The target is a BAAT/Acyl-CoA thioester hydrolase C-terminal domain-containing protein from Sphingobacterium haloxyli, possibly shown here as a single domain, and the binder is a nanobody numbered sequentially along its chain.

Target sequence: MEKMFKLVKDPVFIVGCRADRVTPVARYARHYHALIEHSEYFEFDGEVGHYVMLPEASDEVKKETPEVFVDDPSVDRKSVHQKVIDLAIDFFAEHINKV

Starting nanobody sequence: QVQLVESGGGLVQAGGSLRLSCAASGNLENIIMMGWYRQTPGSQRELVATIAHPYGDFAGNTNYVDSVKGRFTISGDNAKNTVYLQMSSLKPEDTAVYYCNLVKLDFDHFIFIFYWGQGTQVTVSS

In silico complex, binder last:
């Protein structure tokens, strides 16, 4: 697996969340970034957790499964989603037009 | 793993309307966004519109290139795994091949994965 990452030639963008307790960045996102030399990387700091990339949920779903759908009070899930969208759009602008 | 099929293109007179559809199939988990791009011969593919989490309980943010604001609307339909581009007040400069795009986040490797449709032609005559 790790040797295959060094062979990747396509553009790659990796996103990490420093507060991710399920897949900590040191063992996952940062590690894969180090293995893929040309990859681009962005890391959310603060309390942005593992599940933030899932869609916004209704109040009923938040009450049923708060560990997944209720974020730290310092985190605005919609703002995180917009940042990821902006990063993806910028990434496409840099790479899709060069083919 | 994901397939995108566009439809709804065609020939229309200036001022007219079209609705493009992009039906998605396969592994549709962890979709970050879908969108539409367009391309004319000899030019690079350009962004038209995006929609975040089109299949969630709540539609996410939408973004549009300035040249289509107020004329085009992107929307999702969870029941059909389909994203639409409603195009109104069409102009000859909207003539292009329109491509559907889907972006996933792979939680195993934390990378963006992209899928593209094969495109649908839109031709706006004066």
């Amino acid at each position: 697996m790790e040797k295959m990452f060094k062979l990747v030639k396509d553009p790659v963008f990796i996103v990490g969340c420093r507060a991710d307790r399920v897949t900590p960045v040191a063992r996952y996102a940062r590690h894969y970034h180090a293995l893929i030399e040309h990859s681009e990387y962005f890391e959310f700091d603060g309390e942005v957790g593992h599940y933030v990339m899932l869609p916004e949920a209704s109040d009923e779903v938040k009450k049923e499964t708060p560990e997944v759908f209720v974020d730290d009070p310092s985190v605005d899930r919609k703002s995180v989603h917009q940042k990821v969208i902006d990063l993806a759009i910028d990434f496409f602008a840099e790479h899709i037009n060069k083919v | 793993q994901v397939q995108l099929v566009e439809s709804g293109g065609g020939l229309v007179q200036a001022g007219g309307s079209l609705r493009l559809s992009c039906a998605a199939s396969g592994n549709l988990e962890n979709i970050i966004m879908m969108g539409w791009y367009r391309q004319t011969p000899g030019s690079q593919r350009e962004l038209v519109a995006t929609i975040a989490h089109p299949y969630g309980d709540f539609a996410g943010n939408t973004n549009y290139v300035d040249s289509v604001k107020g004329r085009f609307t992107i929307s999702g339909d969870n029941a059909k795994n389909t994203v639409y581009l409603q195009m109104s007040s069409l102009k000859p400069e909207d003539t292009a091949v329109y491509y559907c795009n889907l972006v996933k986040l792979d939680f195993d490797h934390f990378i963006f994965i992209f899928y593209w449709g094969q495109g649908t032609q839109v031709t706006v005559s004066s």

Every structure and every outcome described here was computed; none was measured in an assay.

## V103L, in CDR3

The first variant replaced V103 with leucine, and its predicted binding was far weaker than that of the starting design, the first parent sequence. V103 had rested against the target's F92, one nonpolar side chain against another. Leucine is also nonpolar and only slightly larger, but the model could not place this variant reliably, so its new contacts are unknown. The substitution is so conservative that the known contacts do not explain the size of the loss. The parent sequence kept V103.

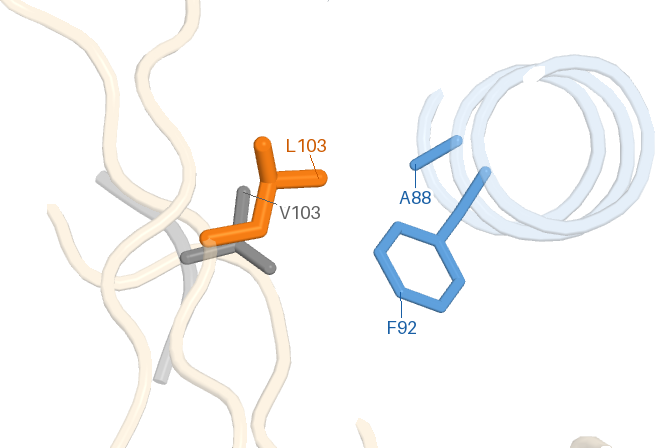
Close-up of V103L, with the old side chain in gray, the new one in orange and the target's A88 and F92 in blue. In every panel, a dashed line is a polar contact in that particular model; a bond that most other predictions lack is treated as absent in the text.

## A52G, in CDR2

In this variant A52 became glycine, and the substitution was predicted to destabilize the complex severely. In the parent sequence, still the starting design, the small methyl group of A52 touched the target's I85. Glycine has no side chain with which to make that contact, and it also makes the backbone more flexible; either effect may have contributed. No dependable pose was obtained, so the cause remains open. A52 stayed.

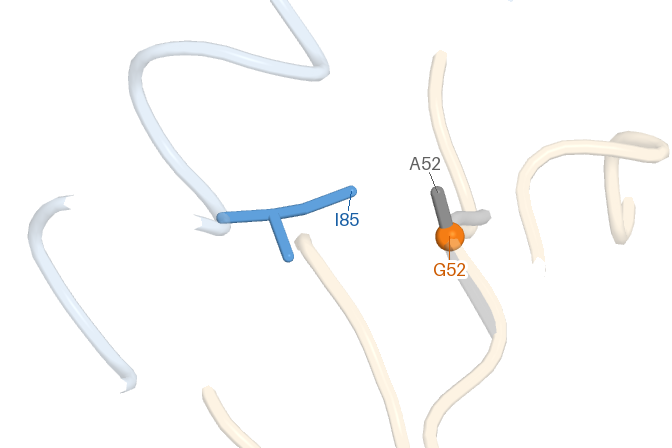
Close-up of A52G, with the variant laid onto the earlier design's pose beside the target's I85.

## F112L, in CDR3

Here F112 was exchanged for leucine, and the variant outperformed the parent sequence in silico by a clear margin. F112 had shared a backbone-to-backbone hydrogen bond with the target's F13 while its ring lay against F13, V15, V84 and A88. L112 kept the backbone bond and the contacts with F13 and A88, but no longer reached V15 or V84.

Elsewhere, the binder's F114 gained contact with the target's A88, and W116 with F92. In CDR2, A52 lost its contact with I85, and H53 lost hydrogen bonds to H81 and to the backbone of M53. A tally of contacts therefore does not explain the gain, though the smaller leucine may simply fit this nonpolar surface more easily. L112 was carried forward into a new parent sequence.

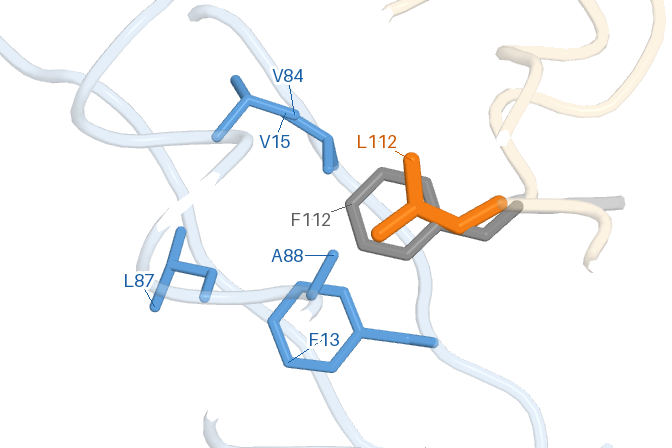
Close-up of F112L, with the target's F13, V15, V84, L87 and A88.

## Y55R, in CDR2

With L112 in place, Y55 was changed to arginine, and the modelled interaction became weaker. Y55 had lain against the target's P55, E56 and H81. R55 held on to E56 alone, while the binder's F107 picked up a contact with the target's Y51. Arginine's positive charge suits the negative charge of E56, but that match may not have made up for losing the aromatic ring's contacts with P55 and H81. The parent sequence retained Y55.

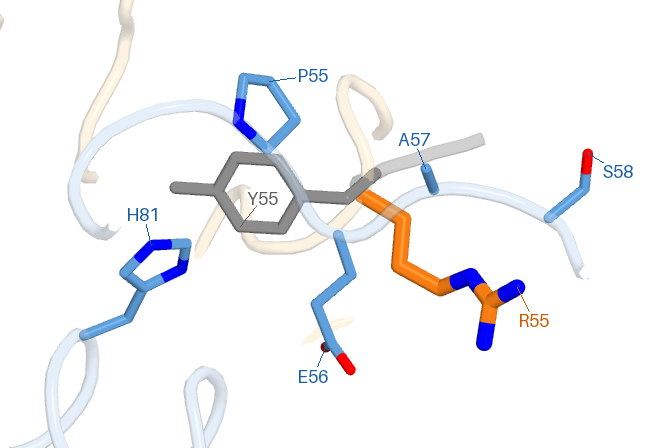
Close-up of Y55R, with the target's P55, E56, A57, S58 and H81.

## Y55W, in CDR2

The same position was next given tryptophan, and this variant also underperformed the parent sequence in silico. W55 preserved the contacts with the target's P55 and H81, added one with M53, and formed a side-chain hydrogen bond to the backbone of M53. It lost E56. The binder's Y37 also gained contact with the target's I96. On paper this looks like a richer interface, so the contacts do not account for the weaker prediction. An aromatic ring alone was evidently not enough to replace Y55, which remained.

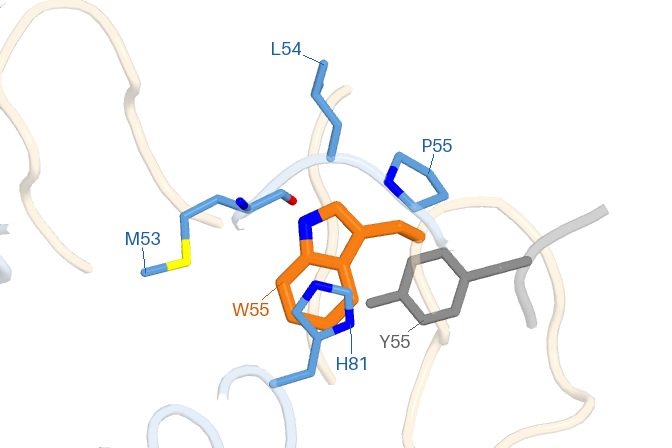
Close-up of Y55W, with the old binder laid onto the new pose near the target's M53, L54, P55 and H81.

## M33W, in CDR1

Tryptophan was then placed at position 33, in exchange for methionine, and predicted binding was drastically reduced. M33 had touched the target's I85 with a slender, flexible nonpolar side chain. Tryptophan is also largely nonpolar but much bulkier, and may have been too large for the space available. Since no trustworthy pose emerged, that remains a conjecture. M33 was kept.

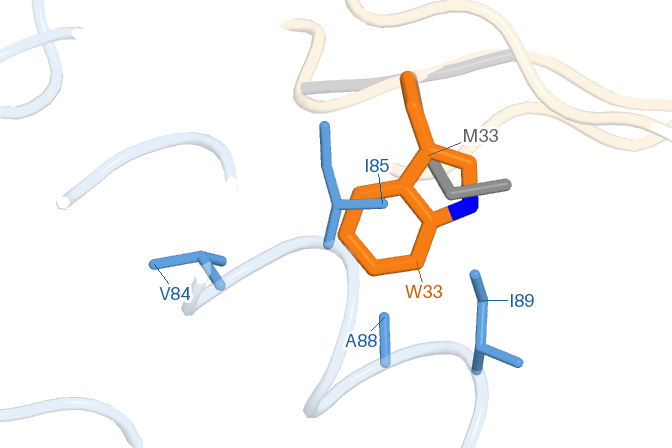
Close-up of M33W, with the variant laid onto the earlier design's pose near the target's V84, I85, A88 and I89.

## F107Y, in CDR3

In this variant F107 became tyrosine, which adds a hydroxyl group to the same ring, and predicted binding was improved. F107 had rested against the target's M53 and L54. Y107 moved to H50 instead, touching it and forming a side-chain hydrogen bond to its backbone. At the framework edge, the binder's Q44 lost contact with the target's N97, and R45 with I96. The new polar interaction may have contributed to the gain, though the shift in contacts came with it. The parent sequence now carried both L112 and Y107.

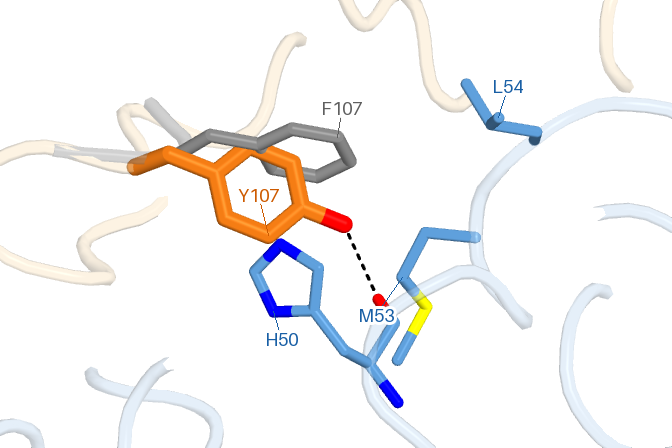
Close-up of F107Y, with the target's H50, M53 and L54.

## D57P, in CDR2

Proline replaced D57, and predicted binding was essentially unchanged. D57 had made only marginal contact with the target's E56 and S58; P57 was equally peripheral, grazing P55 and E56. The binder's Q44 and R45 regained their contacts with N97 and I96, without a visible benefit. A side chain so lightly engaged probably contributes little, whether charged or not. D57 stayed in the parent sequence.

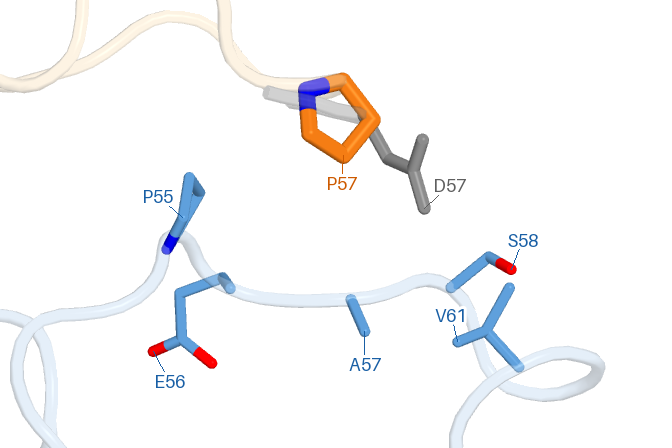
Close-up of D57P, with the target's P55, E56, A57, S58 and V61.

## M33I, in CDR1

Position 33 was revisited with isoleucine, and the substitution was predicted to destabilize the complex, though less severely than tryptophan had. I33 still touched the target's I85, and the binder's Q44 gained contact with N97. Isoleucine is nonpolar like methionine but branched and less flexible, which may matter in this setting. The listed contacts themselves give no reason for the loss. M33 was again retained.

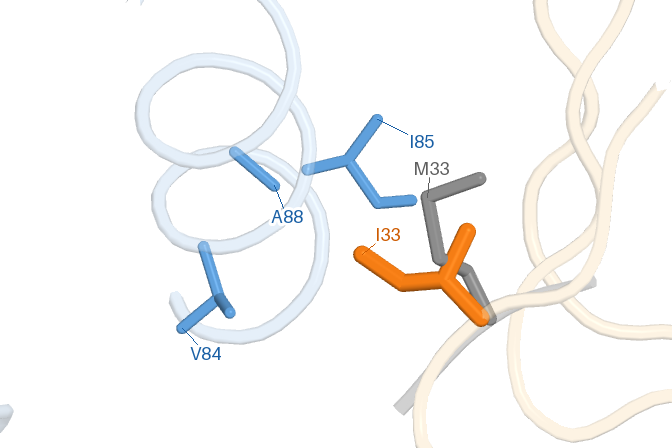
Close-up of M33I, with the target's V84, I85 and A88.

## Y107W, in CDR3

Y107, one of the inherited substitutions, was changed to tryptophan, and the variant performed about as well as the parent sequence in silico. W107 gave up the contact with the target's H50 and the hydrogen bond to its backbone, and lay against L54 instead. Tryptophan's large nonpolar surface may have compensated for the lost polar interaction. The result also cautions against crediting the earlier gain at this position to the hydrogen bond alone. Y107 was kept.

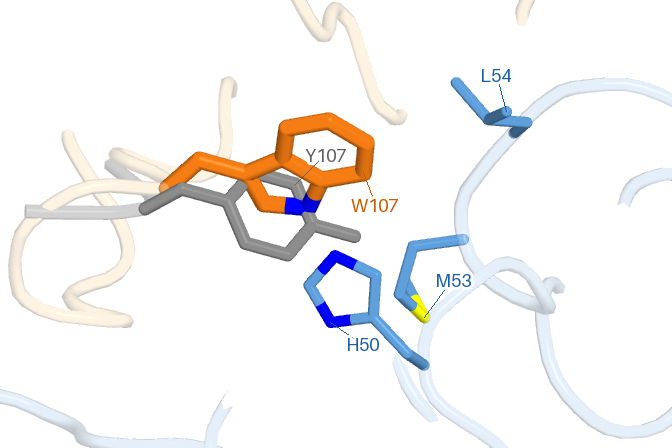
Close-up of Y107W, with the target's H50, M53 and L54.

## A52M, in CDR2

Position 52 now received methionine, a much larger side chain than alanine, and predicted binding was far weaker. A52 had only grazed the target's I85, whereas M52 rested against both Q82 and I85. Around it, the binder's I32 exchanged V84 for I85, M33 gained I89, and Y107 gained a hydrogen bond to the backbone of M53. L47 lost I89, and F110 lost Y32. The added local contact thus came with disturbance elsewhere, perhaps because the longer side chain crowded its neighbours. A52 remained.

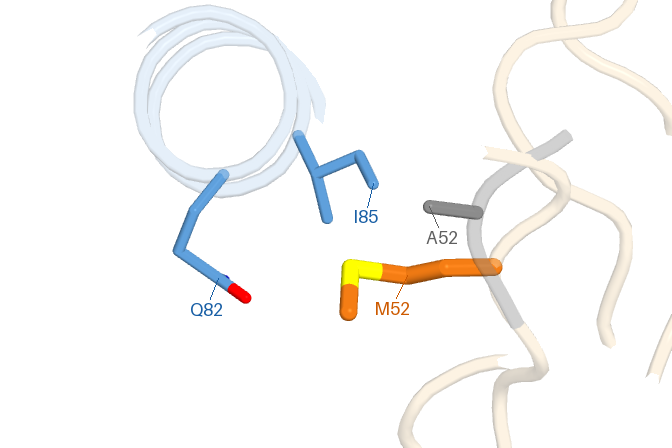
Close-up of A52M, with the target's Q82 and I85.

## F58W, in CDR2

F58 was replaced by tryptophan, and the modelled interaction became weaker. F58 had covered the target's E56, A57 and S58, but W58 held no lasting contact with the target. The binder's M33 gained contact with I89, and Q44 with N97, but these did not offset the loss. The larger ring system may not fit where phenylalanine does. The parent sequence kept F58.

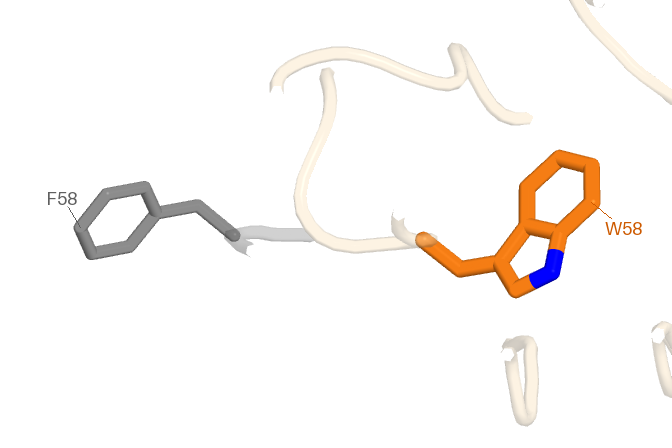
Close-up of F58W, with the old binder laid onto the new pose and no target residue close enough to be drawn.

## G56F, in CDR2

Phenylalanine was introduced at G56, and the variant fell far behind the parent sequence in silico. G56 had barely met the target's P55, and F56 settled into no stable contact at all. The whole binding pose shifted: the binder's I32 lost V84, F58 lost E56, and F110 lost A29, while M33 gained I89, Y37 gained I96 and Q44 gained N97. A bulky ring where there had been no side chain may have forced this rearrangement. G56 was retained.

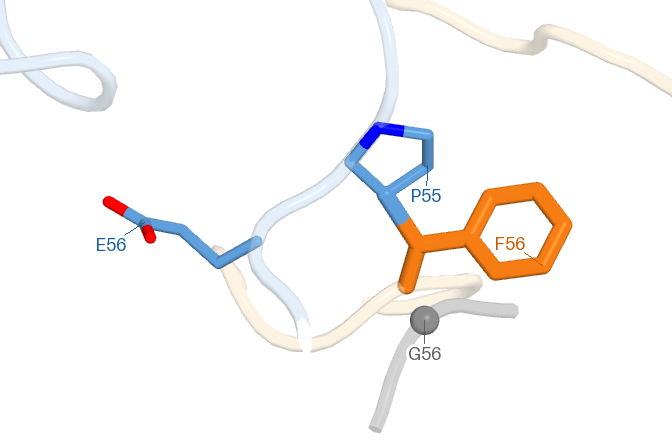
Close-up of G56F, with the target's P55 and E56.

## F114T, in CDR3

Threonine took the place of F114, and predicted binding was much the same as before. F114 had lain against the target's A88, F91 and I96; the smaller, more polar T114 touched only F92. Nearby, the binder's V103 and L112 gained contact with F92, and R45 with I96, while Y37 and W116 lost F92. These neighbouring changes may have balanced the loss of the aromatic ring. F114 stayed in the parent sequence.

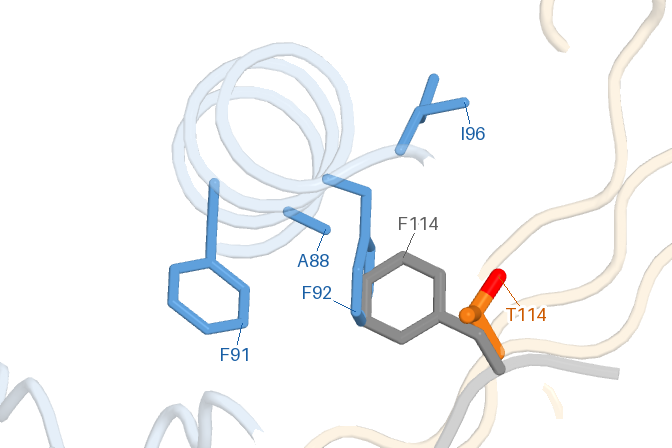
Close-up of F114T, with the target's A88, F91, F92 and I96.

## I32H, in CDR1

I32 was exchanged for histidine, and the substitution was predicted to destabilize the complex strongly. I32 had rested against the target's M53 and V84, an entirely nonpolar pairing. Histidine is polar and would be expected to suit such surroundings poorly, but without a reliable pose its actual contacts cannot be described. I32 was kept.

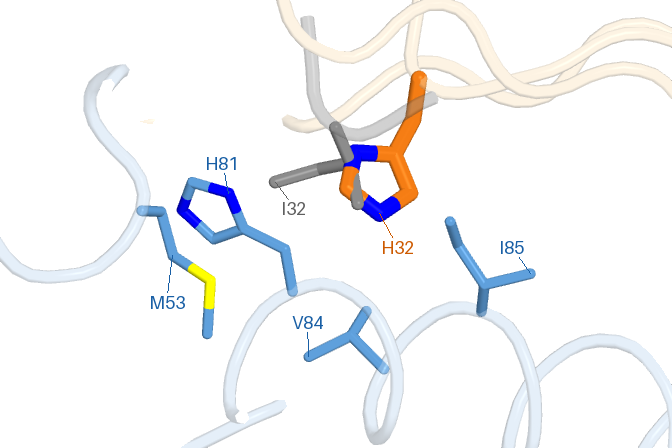
Close-up of I32H, with the target's M53, H81, V84 and I85.

## L105Y, in CDR3

Tyrosine replaced L105, and predicted binding was stronger than that of the parent sequence. L105 had touched only the target's M53. Y105 kept that contact, added one with V15, and formed a side-chain hydrogen bond to the backbone of V15. The binder's Y107 also gained a hydrogen bond to the backbone of M53, I111 gained contact with F13, and Q44 with N97. Tyrosine's combination of an aromatic ring and a polar hydroxyl plausibly suits this site, where it could serve both kinds of contact. Y105 joined L112 and Y107.

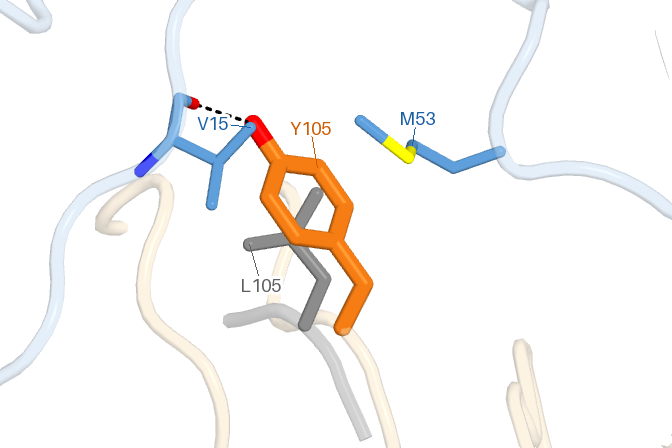
Close-up of L105Y, with the target's V15 and M53.

## What this target wants from a binder

The best design overall carried F112L, F107Y and L105Y, and its predicted binding was far stronger than that of the starting design.

Final nanobody sequence: QVQLVESGGGLVQAGGSLRLSCAASGNLENIIMMGWYRQTPGSQRELVATIAHPYGDFAGNTNYVDSVKGRFTISGDNAKNTVYLQMSSLKPEDTAVYYCNLVKYDYDHFILIFYWGQGTQVTVSS

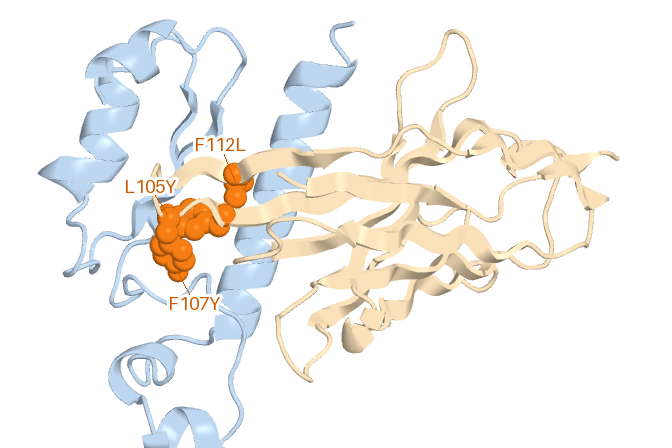
The whole final complex, with the target in pale blue, the binder in pale orange, and the substituted side chains Y105, Y107 and L112 as orange spheres.

The predictions favor a CDR3 that lines up along the target's V12 to V15 strand and reaches the H50 to M53 loop. Backbone hydrogen bonds from F110 to V15 and from L112 to F13 anchor it in the model. At position 112, a medium-sized nonpolar side chain was preferred to phenylalanine. Tyrosine was favored at 105, where it can combine nonpolar contact with a hydrogen bond. At 107, tyrosine and tryptophan were predicted to serve about equally well, so a large aromatic residue seems to matter more than any single hydrogen bond.

CDR1 and CDR2 were less forgiving. The predictions favor nonpolar I32 and M33 facing the target's M53, V84 and I85, with histidine at 32 and tryptophan or isoleucine at 33 best avoided. Position 52 did best with alanine, since both smaller and larger side chains were heavily penalized. Y55 and F58 were preferred to every replacement tried, and G56 should not be given a bulky ring.

Near the target's F91 and F92, V103 is best left alone, although the reason is unclear. Position 114 tolerated threonine and position 57 tolerated proline, so both look like places where other properties could be tuned at little predicted cost. More contacts did not reliably mean a better prediction: a new side chain also has to leave the surrounding interface intact.